# Shaping an antibody against a LytR/AlgR response regulator

The target is a LytR/AlgR family response regulator transcription factor from Spirosomataceae, possibly a single domain of it.

Target sequence: MGRVKELKQNIHLMSVNSSLLYLEASSNYTIIHYRNGEREVSSYNLQVFEKMLEDLPSFKRIHRSYIVNMKHVTNVKSDESAVSLINGTNLRISRRSRVLLK

Starting antibody Fv: VH: QVQLVQSGAEVKKPGASVKVSCRASGYNFADYHISWVRQAPGQGLEWMGWINPDDGKTDYSQKLQGRVTMTTDTSTNTVYMELRTLQSDDTAVYYCARIHFYFFGEIVNTNKEVWGQGTTVTVSS VL: DVVMTQSPLSLPVTLGQPASISCRSSQSLQFDPGHNNLNWFQQGPGQSPRRLIYKNSFRDSGVPDRFSGSGSGTDFTLKISRVEAEDVGVYYCMQYSLGRITFGGGTKVEIK

Predicted starting complex, target first:
């Protein structure tokens, strides 16, 4: 718990909501996609990141594999259960998560 | 290609203010924070703060809080740093820099860190 | 505020010999296992600073492999395996944990 609190402070202080595009589960790792096209790979899984971002309203867990920055969503495709991002990326959303995207 | 170009040298009297500009080119201005770092003659590097051009959010060093203001003009891709109530110990070279803020892990694709050429500000009576 | 302490302040070296610069932080800089929020910079005479090492262990583009970073948590070392004349300058560690940047005081490397 102390480690997650420390990590939350890092995220809030950096004002990362503008820089982060989406986070993607990859096995037990997380791929962090930046709006500038850069990527990082963290040894923390997506659930840890979900806790780190829970107090930032623009971030939503839309699928077991994705946390998205809603600030950068350009379109919600309800009939395909997907969101489109500012860079043209499409991410699948779960049926449960469709309610959260309102 | 990616460049940060700063305004020219300034000479100021104690009590005045200085506003240094830093024009970015070669990349999407909103995608990166800009930091300001200064270096007094013969001294080390001192971080002053950063600004996020996407939302204008800033964070300043504790030492300079209250005296420094950073702003952007997105129409010209320019960051401004204003330092008020200048004293002689504010004499320094002032740099803007695109310093990468990676908090989360190993970088998969490396982007170049970029520094401006520096702006000399001299504060003398 | 994270305090960064560098040693030595001045490091005279003989060409071709190794050099080692120490940096200590007042708090752990480790984000996740294996990654530390610490960079190393070099500043030659009359030049802007240049990043050498990011995340403690990764060389920036164009940096010779004689430069390496090691350590973790609070204790970090920059090593130059064989000093060359072009390595003269001041070296700084930098932390960026908690979104705030702090530089070490610098280590001046000079050829004796």
């Amino acid at each position: 718990m102390g480690r997650v609190k420390e990590l939350k402070q890092n995220i809030h202080l950096m004002s990362v909501n503008s820089s982060l595009l989406y986070l993607e589960a990859s096995s037990n790792y997380t791929i962090i996609h930046y709006r500038n096209g850069e990527r990082e790979v963290s040894s923390y899984n997506l659930q840890v990141f979900e806790k780190m971002l829970e107090d930032l309203p623009s971030f939503k867990r839309i699928h077991r594999s994705y946390i998205v920055n809603m600030k950068h969503v350009t379109n919600v495709k309800s009939d395909e259960s997907a969101v489109s991002l500012i860079n043209g990326t499409n991410l699948r959303i779960s049926r449960r998560s469709r309610v959260l995207l309102k | 290609q990616v460049q940060l170009v700063q305004s020219g040298a300034e000479v100021k009297k104690p009590g005045a203010s200085v506003k240094v500009s830093c024009r970015a080119s070669g990349y999407n201005f909103a995608d990166y924070h800009i930091s300001w770092v200064r270096q007094a003659p013969g001294q080390g590097l001192e971080w002053m703060g950063w600004i996020n051009p996407d939302d204008g959010k800033t964070d300043y060093s504790q030492k300079l809080q209250g005296r420094v203001t950073m702003t952007t003009d997105t129409s010209t891709n320019t960051v401004y740093m204003e330092l008020r109530t200048l004293q002689s110990d504010d004499t320094a070279v002032y740099y803007c820099a695109r310093i990468h803020f990676y908090f989360f892990g190993e970088i998969v694709n490396t982007n170049k860190e970029v520094w401006g050429q520096g702006t000399t500000v001299t504060v003398s009576s | 505020d994270v305090v960064m302490t560098q040693s030595p302040l001045s490091l005279p070296v003989t060409l071709g010999q190794p050099a080692s610069i120490s940096c200590r932080s007042s708090q752990s800089l480790q984000f996740d296992p294996g990654h530390n929020n610490l960079n190393w910079f070099q500043q030659g005479p009359g030049q802007s600073p240049r990043r050498l090492i990011y995340k403690n262990s990764f060389r920036d583009s164009g940096v010779p492999d004689r430069f390496s970073g090691s350590g973790s948590g609070t204790d970090f070392t920059l090593k130059i395996s064989r000093v060359e004349a072009e390595d003269v300058g001041v070296y700084y560690c930098m932390q960026y944990s908690l979104g705030r940047i702090t530089f070490g005081g610098g280590t001046k490397v000079e050829i004796k």

The site combines a helical, largely hydrophobic patch around I11, M14 and F49, a strand running from G37 to S42, and loops bearing R35 and K71. Antibody residues are marked heavy or light, and all others belong to the target. Numbering is sequential along each chain.

All structures and binding effects here are computed, not measured. Each round is compared with the reference, the best design so far.

## Heavy CDR2 and the tip of CDR3

Round 1: is heavy D55N likely to gain or lose affinity? Prediction: a large loss. The aspartate only grazes N17, S18 and K71, and the variant has no reliable pose. Losing a negative charge near K71 may matter, but such faint contacts do not explain the size of the drop.

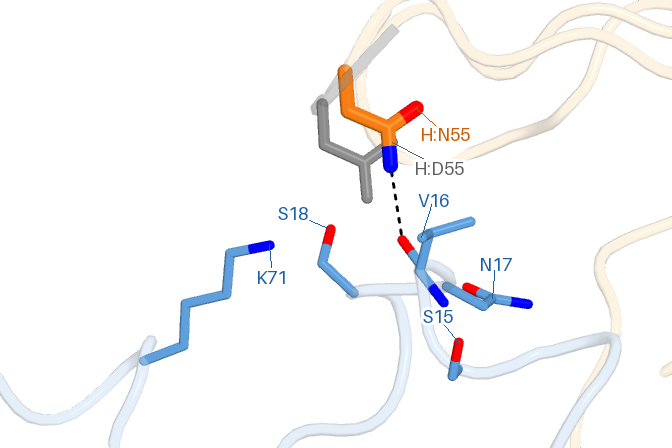
Heavy D55N near S15, N17, S18 and K71, with the old side chain gray, the new one orange and target residues blue. These views use one predicted model apiece and draw its polar contacts as dashes; some don't hold up in repeat predictions, and the text doesn't count them.

Round 2: is heavy F103L with light D32G beneficial, detrimental or neutral? Prediction: detrimental. Heavy F103 rests on M14, while light D32 hydrogen-bonds to S42 and S43 and leans on Y44. The variant cannot be placed with confidence, and either the missing ring or the missing carboxylate could be responsible.

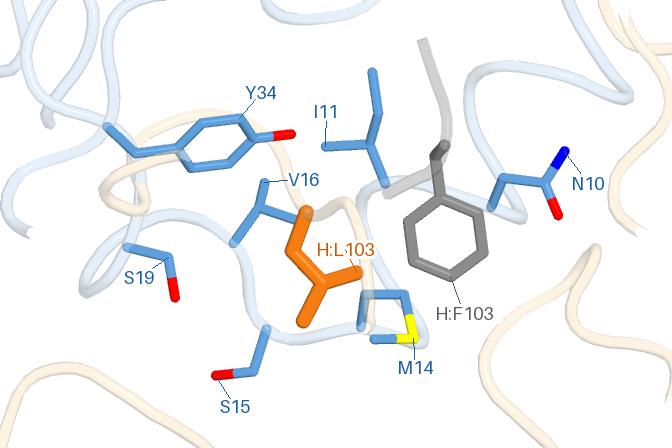
Heavy F103L, overlaid on the reference pose, near I11, M14 and V16.

Round 3: does heavy Y102M with heavy I107F outperform the reference? Prediction: no, it falls far behind. The tyrosine lies against Y34, E38 and E40 and hydrogen-bonds to E38, whereas the isoleucine hardly reaches R39 and E40. No dependable pose emerges. A flexible methionine may replace the flat ring poorly, or the added phenylalanine may disturb the loop.

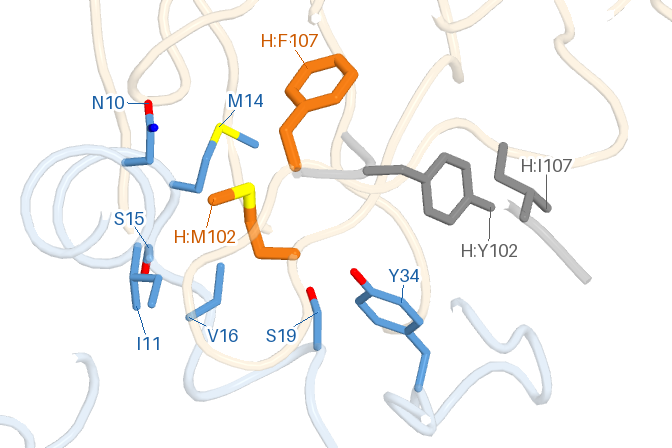
Heavy Y102M and I107F, overlaid on the reference pose, with I11, M14 and Y34.

Round 4: will heavy F104K raise or lower affinity? Prediction: it lowers it sharply. The phenylalanine nestles among I11, L20, I32 and F49, with its backbone bonded to E40 and S42. The lysine variant has no convincing pose, probably because burying a charge among these greasy side chains is costly.

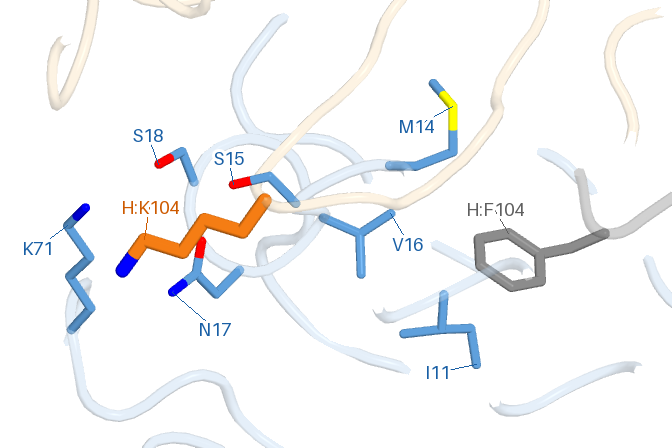
Heavy F104K, overlaid on the reference pose, with I11, M14 and V16.

Round 5: which label fits heavy D54T, beneficial, detrimental or neutral? Prediction: strongly detrimental. The aspartate forms salt bridges with R35 and K71 and a hydrogen bond with S18. Neutral threonine cannot pair with those charges, which may be why its binding mode is left uncertain.

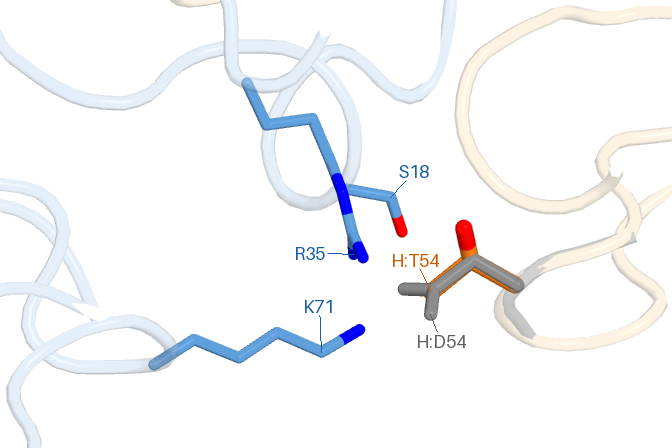
Heavy D54T, overlaid on the reference pose, beside S18, R35 and K71.

## The target's strand and its neighbours

Round 6: does heavy N109L bind better than the reference? Prediction: no, it underperforms. The asparagine hydrogen-bonds to the backbone of G37 and R39. Leucine has no polar group to offer there, a plausible reason that the model finds no firm placement.

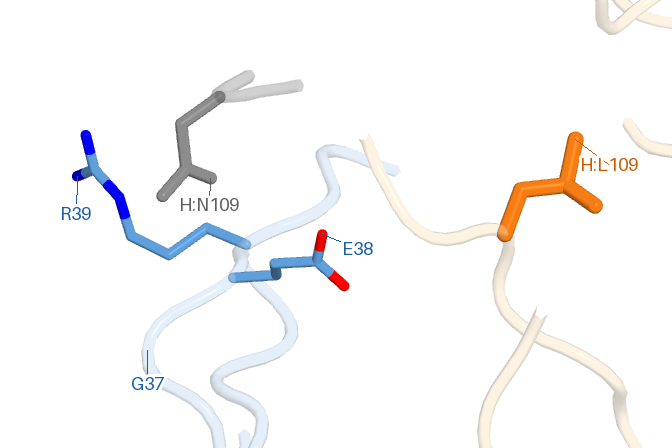
Heavy N109L, overlaid on the reference pose, beside G37, E38 and R39.

Round 7: is heavy F103R with light S28Y likely to gain or lose affinity? Prediction: it loses a great deal. Light S28 has no lasting target contact, while heavy F103 covers M14. The variant's pose is unresolved. Arginine seems a poor partner for methionine, though the light-chain mutation may share the blame.

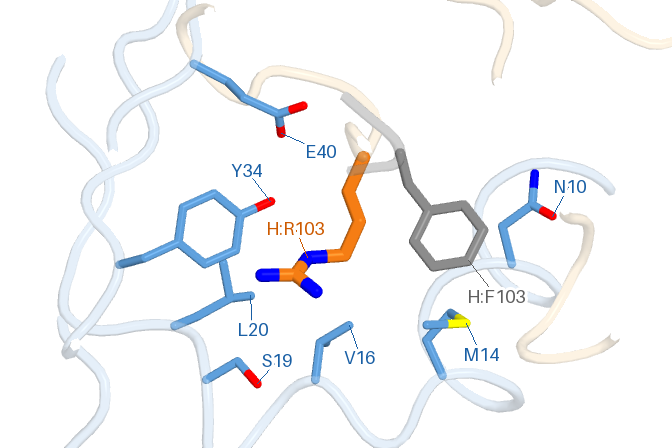
Heavy F103R, overlaid on the reference pose, near M14, V16 and L20.

Round 8: is heavy E106Q with light D32S helpful, harmful or neutral? Prediction: very harmful. Heavy E106 pairs with V41 through its backbone, which glutamine could also do, but no trustworthy pose is found. Serine may be too short to preserve light D32's bonds to S42 and S43, although neither mutation is tested alone.

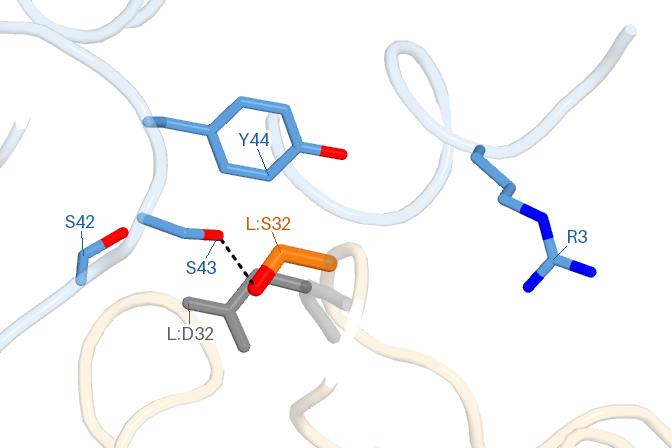
Light D32S beside R3, S42, S43 and Y44.

Round 9: does heavy Y102F with heavy I107P outperform the reference? Prediction: yes, by a wide margin. Heavy F102 still lies on E38 and E40, despite giving up the hydrogen bond to E38 and the contact with Y34. The proline, like the isoleucine, only skims R39 and E40.

Nearby, heavy H100 and heavy T110 pick up contacts with E38, while light K55 loses its salt bridge to E40. Proline may stiffen the loop in a shape that suits the strand, but the credit belongs to the pair. Both mutations enter the reference.

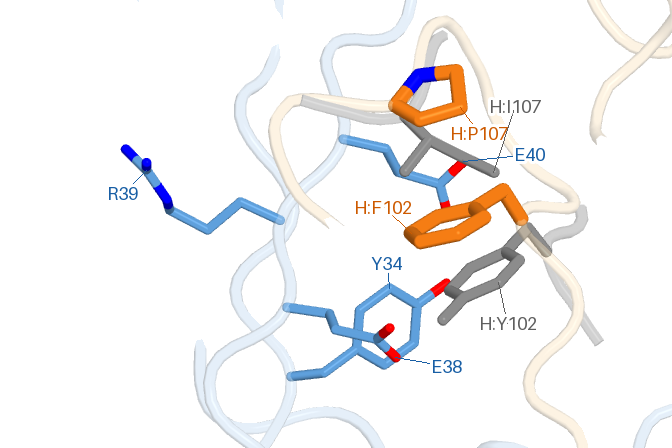
Heavy Y102F and I107P beside Y34, E38, R39 and E40.

Round 10: will heavy G105L strengthen or weaken binding? Prediction: it weakens it greatly. The glycine's backbone hydrogen-bonds to E40, and the leucine variant yields no reliable pose. Glycine can adopt backbone angles that other residues resist, and this stretch of the loop may need them.

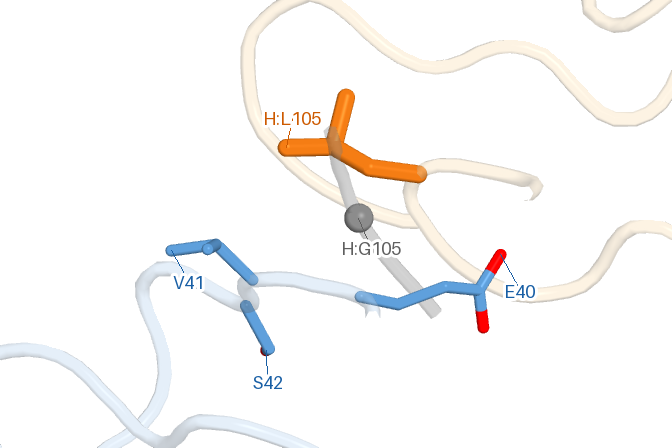
Heavy G105L beside E40, V41 and S42.

## Heavy CDR2 beside R35 and S18

Round 11: is heavy D54K beneficial, detrimental or neutral? Prediction: highly detrimental. Salt bridges to R35 and K71 give way to a positive charge close to R35, and heavy D55 loses its own bridge to K71. Together with the threonine result, this suggests that the position needs a negative charge.

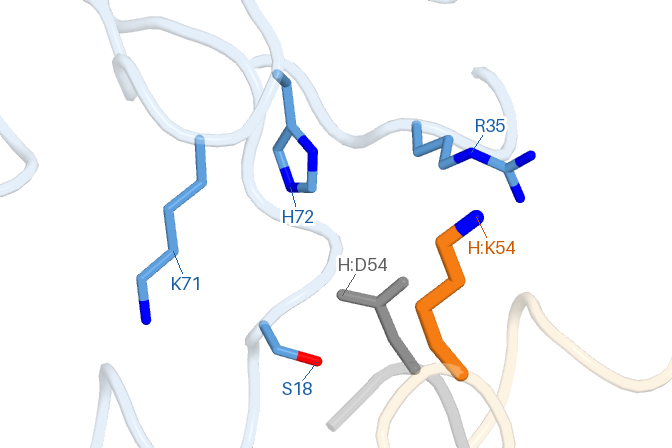
Heavy D54K near S18, R35, K71 and H72.

Round 12: does heavy N52F bind better than the reference? Prediction: yes, it outperforms. A hydrogen bond to S18 is traded for a ring lying across S18 and S19. Heavy D31 gains packing on R35 and heavy F103 on V16, while heavy D54 and heavy D55 lose their bridges to K71. The broader packing apparently outweighs those losses, and this mutation joins the reference.

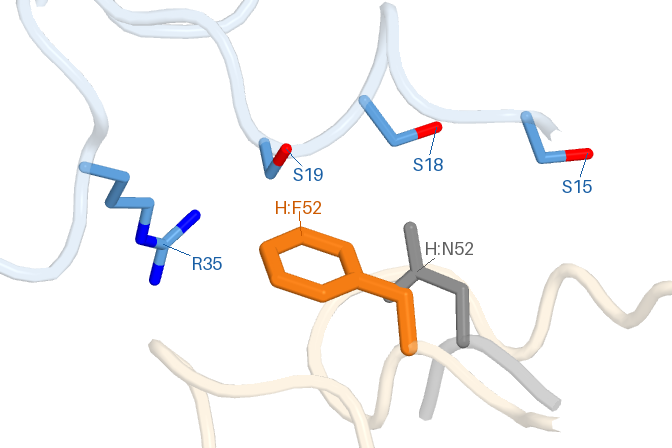
Heavy N52F near S15, S18, S19 and R35.

## Heavy CDR3 around E40 and S42

Round 13: is heavy G105I likely to gain or lose affinity? Prediction: a large loss. Isoleucine keeps the backbone bond to E40 and adds packing on V41 and S42. Farther away, however, heavy W50 loses contact with V16 and heavy D59 with M14. The side chain may strain the loop and shift the antibody, so extra local contact need not help.

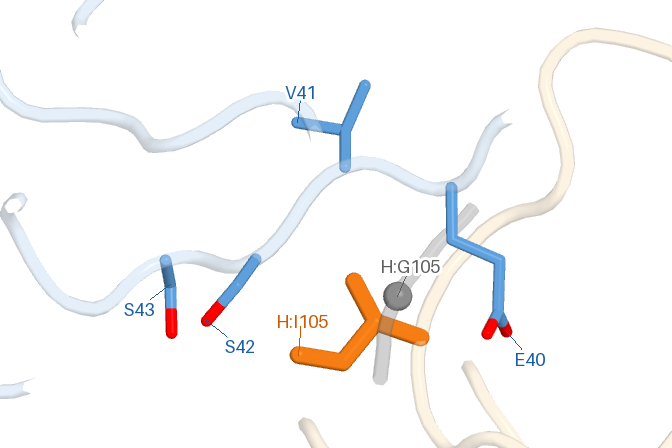
Heavy G105I beside E40, V41, S42 and S43.

Round 14: how should heavy G105N with heavy T110S be labelled, beneficial, detrimental or neutral? Prediction: severely detrimental. Asparagine touches S42 but drops the backbone bond to E40, and serine loses the threonine's backbone bond to E38. The effects cannot be separated, though the result fits a need for glycine at heavy position 105.

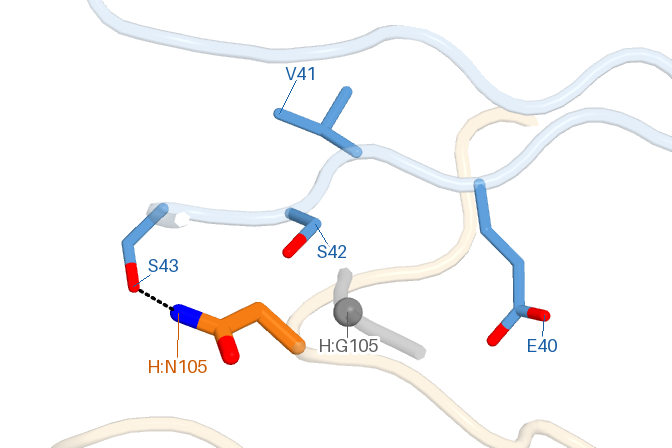
Heavy G105N beside E40, V41, S42 and S43.

Round 15: does heavy F102Y with heavy F104L beat the reference? Prediction: no, it underperforms. Tyrosine restores the hydrogen bond to E38. Leucine holds on to I11, L20 and I32 and reaches L7 and N10, but loses V16, Y34, F49 and the backbone bond to S42. It may fill the pocket less well, though the returning tyrosine could also contribute.

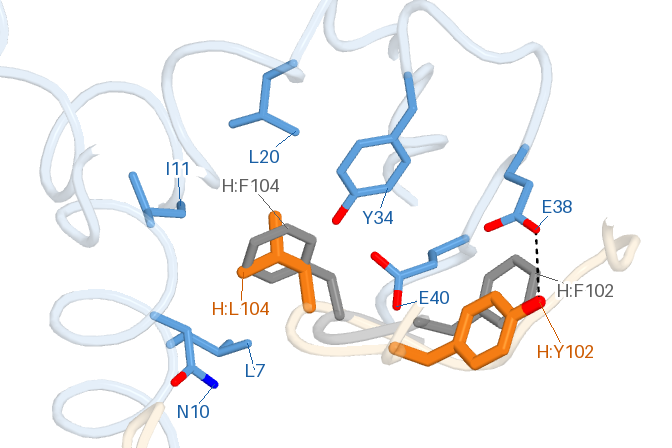
Heavy F104L and F102Y with L7, I11, L20, Y34, E38 and E40.

## Around the rim of the site

Round 16: will heavy F52W with heavy E106V raise or lower affinity? Prediction: it lowers it. Tryptophan rests on S15 and S19 instead of S18 and S19, and heavy W50 and heavy D59 lose their packing on V16 and M14, respectively. Valine preserves the backbone pairing with V41. The larger ring may displace its neighbours, but removing the glutamate could matter too.

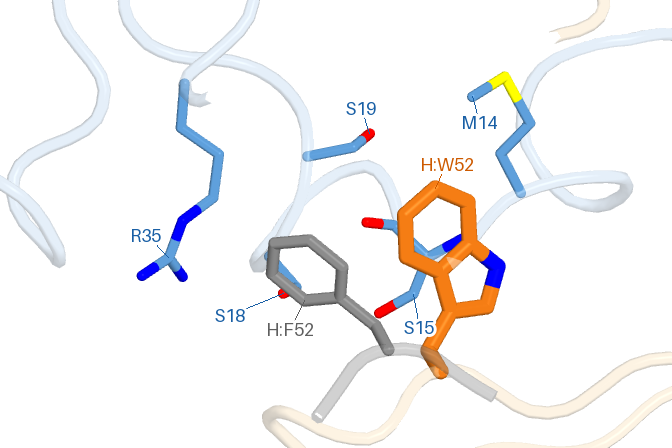
Heavy F52W near M14, S15, S18 and S19.

Round 17: is heavy A30L with light S97L beneficial, detrimental or neutral? Prediction: neutral. Heavy L30 just brushes R35, as the alanine does, and light L97 makes glancing contact with N10 where serine has no steady partner. Both seem too peripheral to add useful packing, and neither is kept.

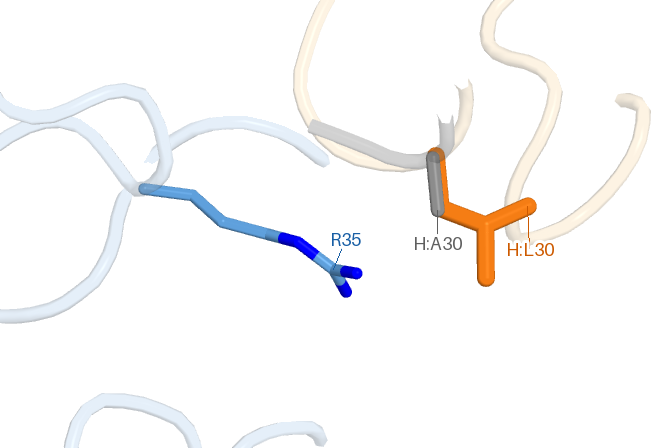
Heavy A30L beside R35.

## What this target wants from a binder

The best design comes from round 12. It carries heavy N52F, Y102F and I107P, and is predicted to bind far better than the starting antibody, with a confidently modelled interface.

Final sequence: VH: QVQLVQSGAEVKKPGASVKVSCRASGYNFADYHISWVRQAPGQGLEWMGWIFPDDGKTDYSQKLQGRVTMTTDTSTNTVYMELRTLQSDDTAVYYCARIHFFFFGEPVNTNKEVWGQGTTVTVSS VL: DVVMTQSPLSLPVTLGQPASISCRSSQSLQFDPGHNNLNWFQQGPGQSPRRLIYKNSFRDSGVPDRFSGSGSGTDFTLKISRVEAEDVGVYYCMQYSLGRITFGGGTKVEIK

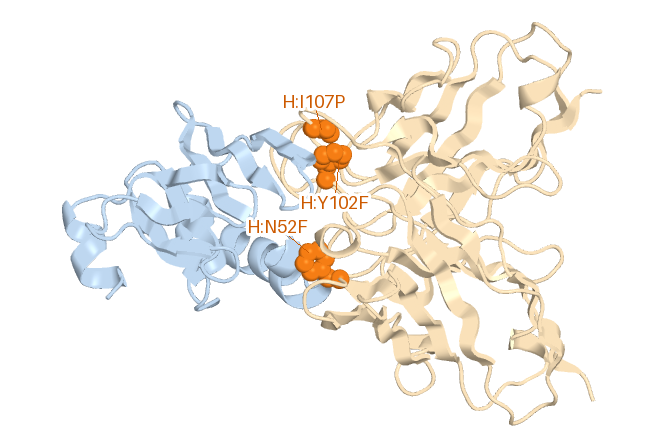
The final complex, with the target pale blue, the antibody pale orange and the side chains that differ from the start as orange spheres.

The predictions favor an aromatic heavy CDR3 tip: heavy F104 in the pocket lined by I11, L20, I32 and F49, and heavy F103 over M14 and V16. Heavy F102 on E38 and E40 is favored together with heavy P107. Along the strand, the models favor glycine at heavy 105, backbone pairing through heavy 106 and 108, and a polar heavy N109 to reach the backbone of G37 and R39.

On the flanks, they favor phenylalanine at heavy 52 across S18 and S19, an acidic heavy D54 facing R35, and keeping heavy D55. Light D32 beside S43 also looks worth preserving, though it is only ever changed alongside another mutation.

The predictions argue against a positive charge in the hydrophobic pocket or next to R35, bulk at heavy 105, and a greasy replacement for heavy N109. Larger hydrophobic side chains at heavy 30 and light 97, tried together, bring no expected gain.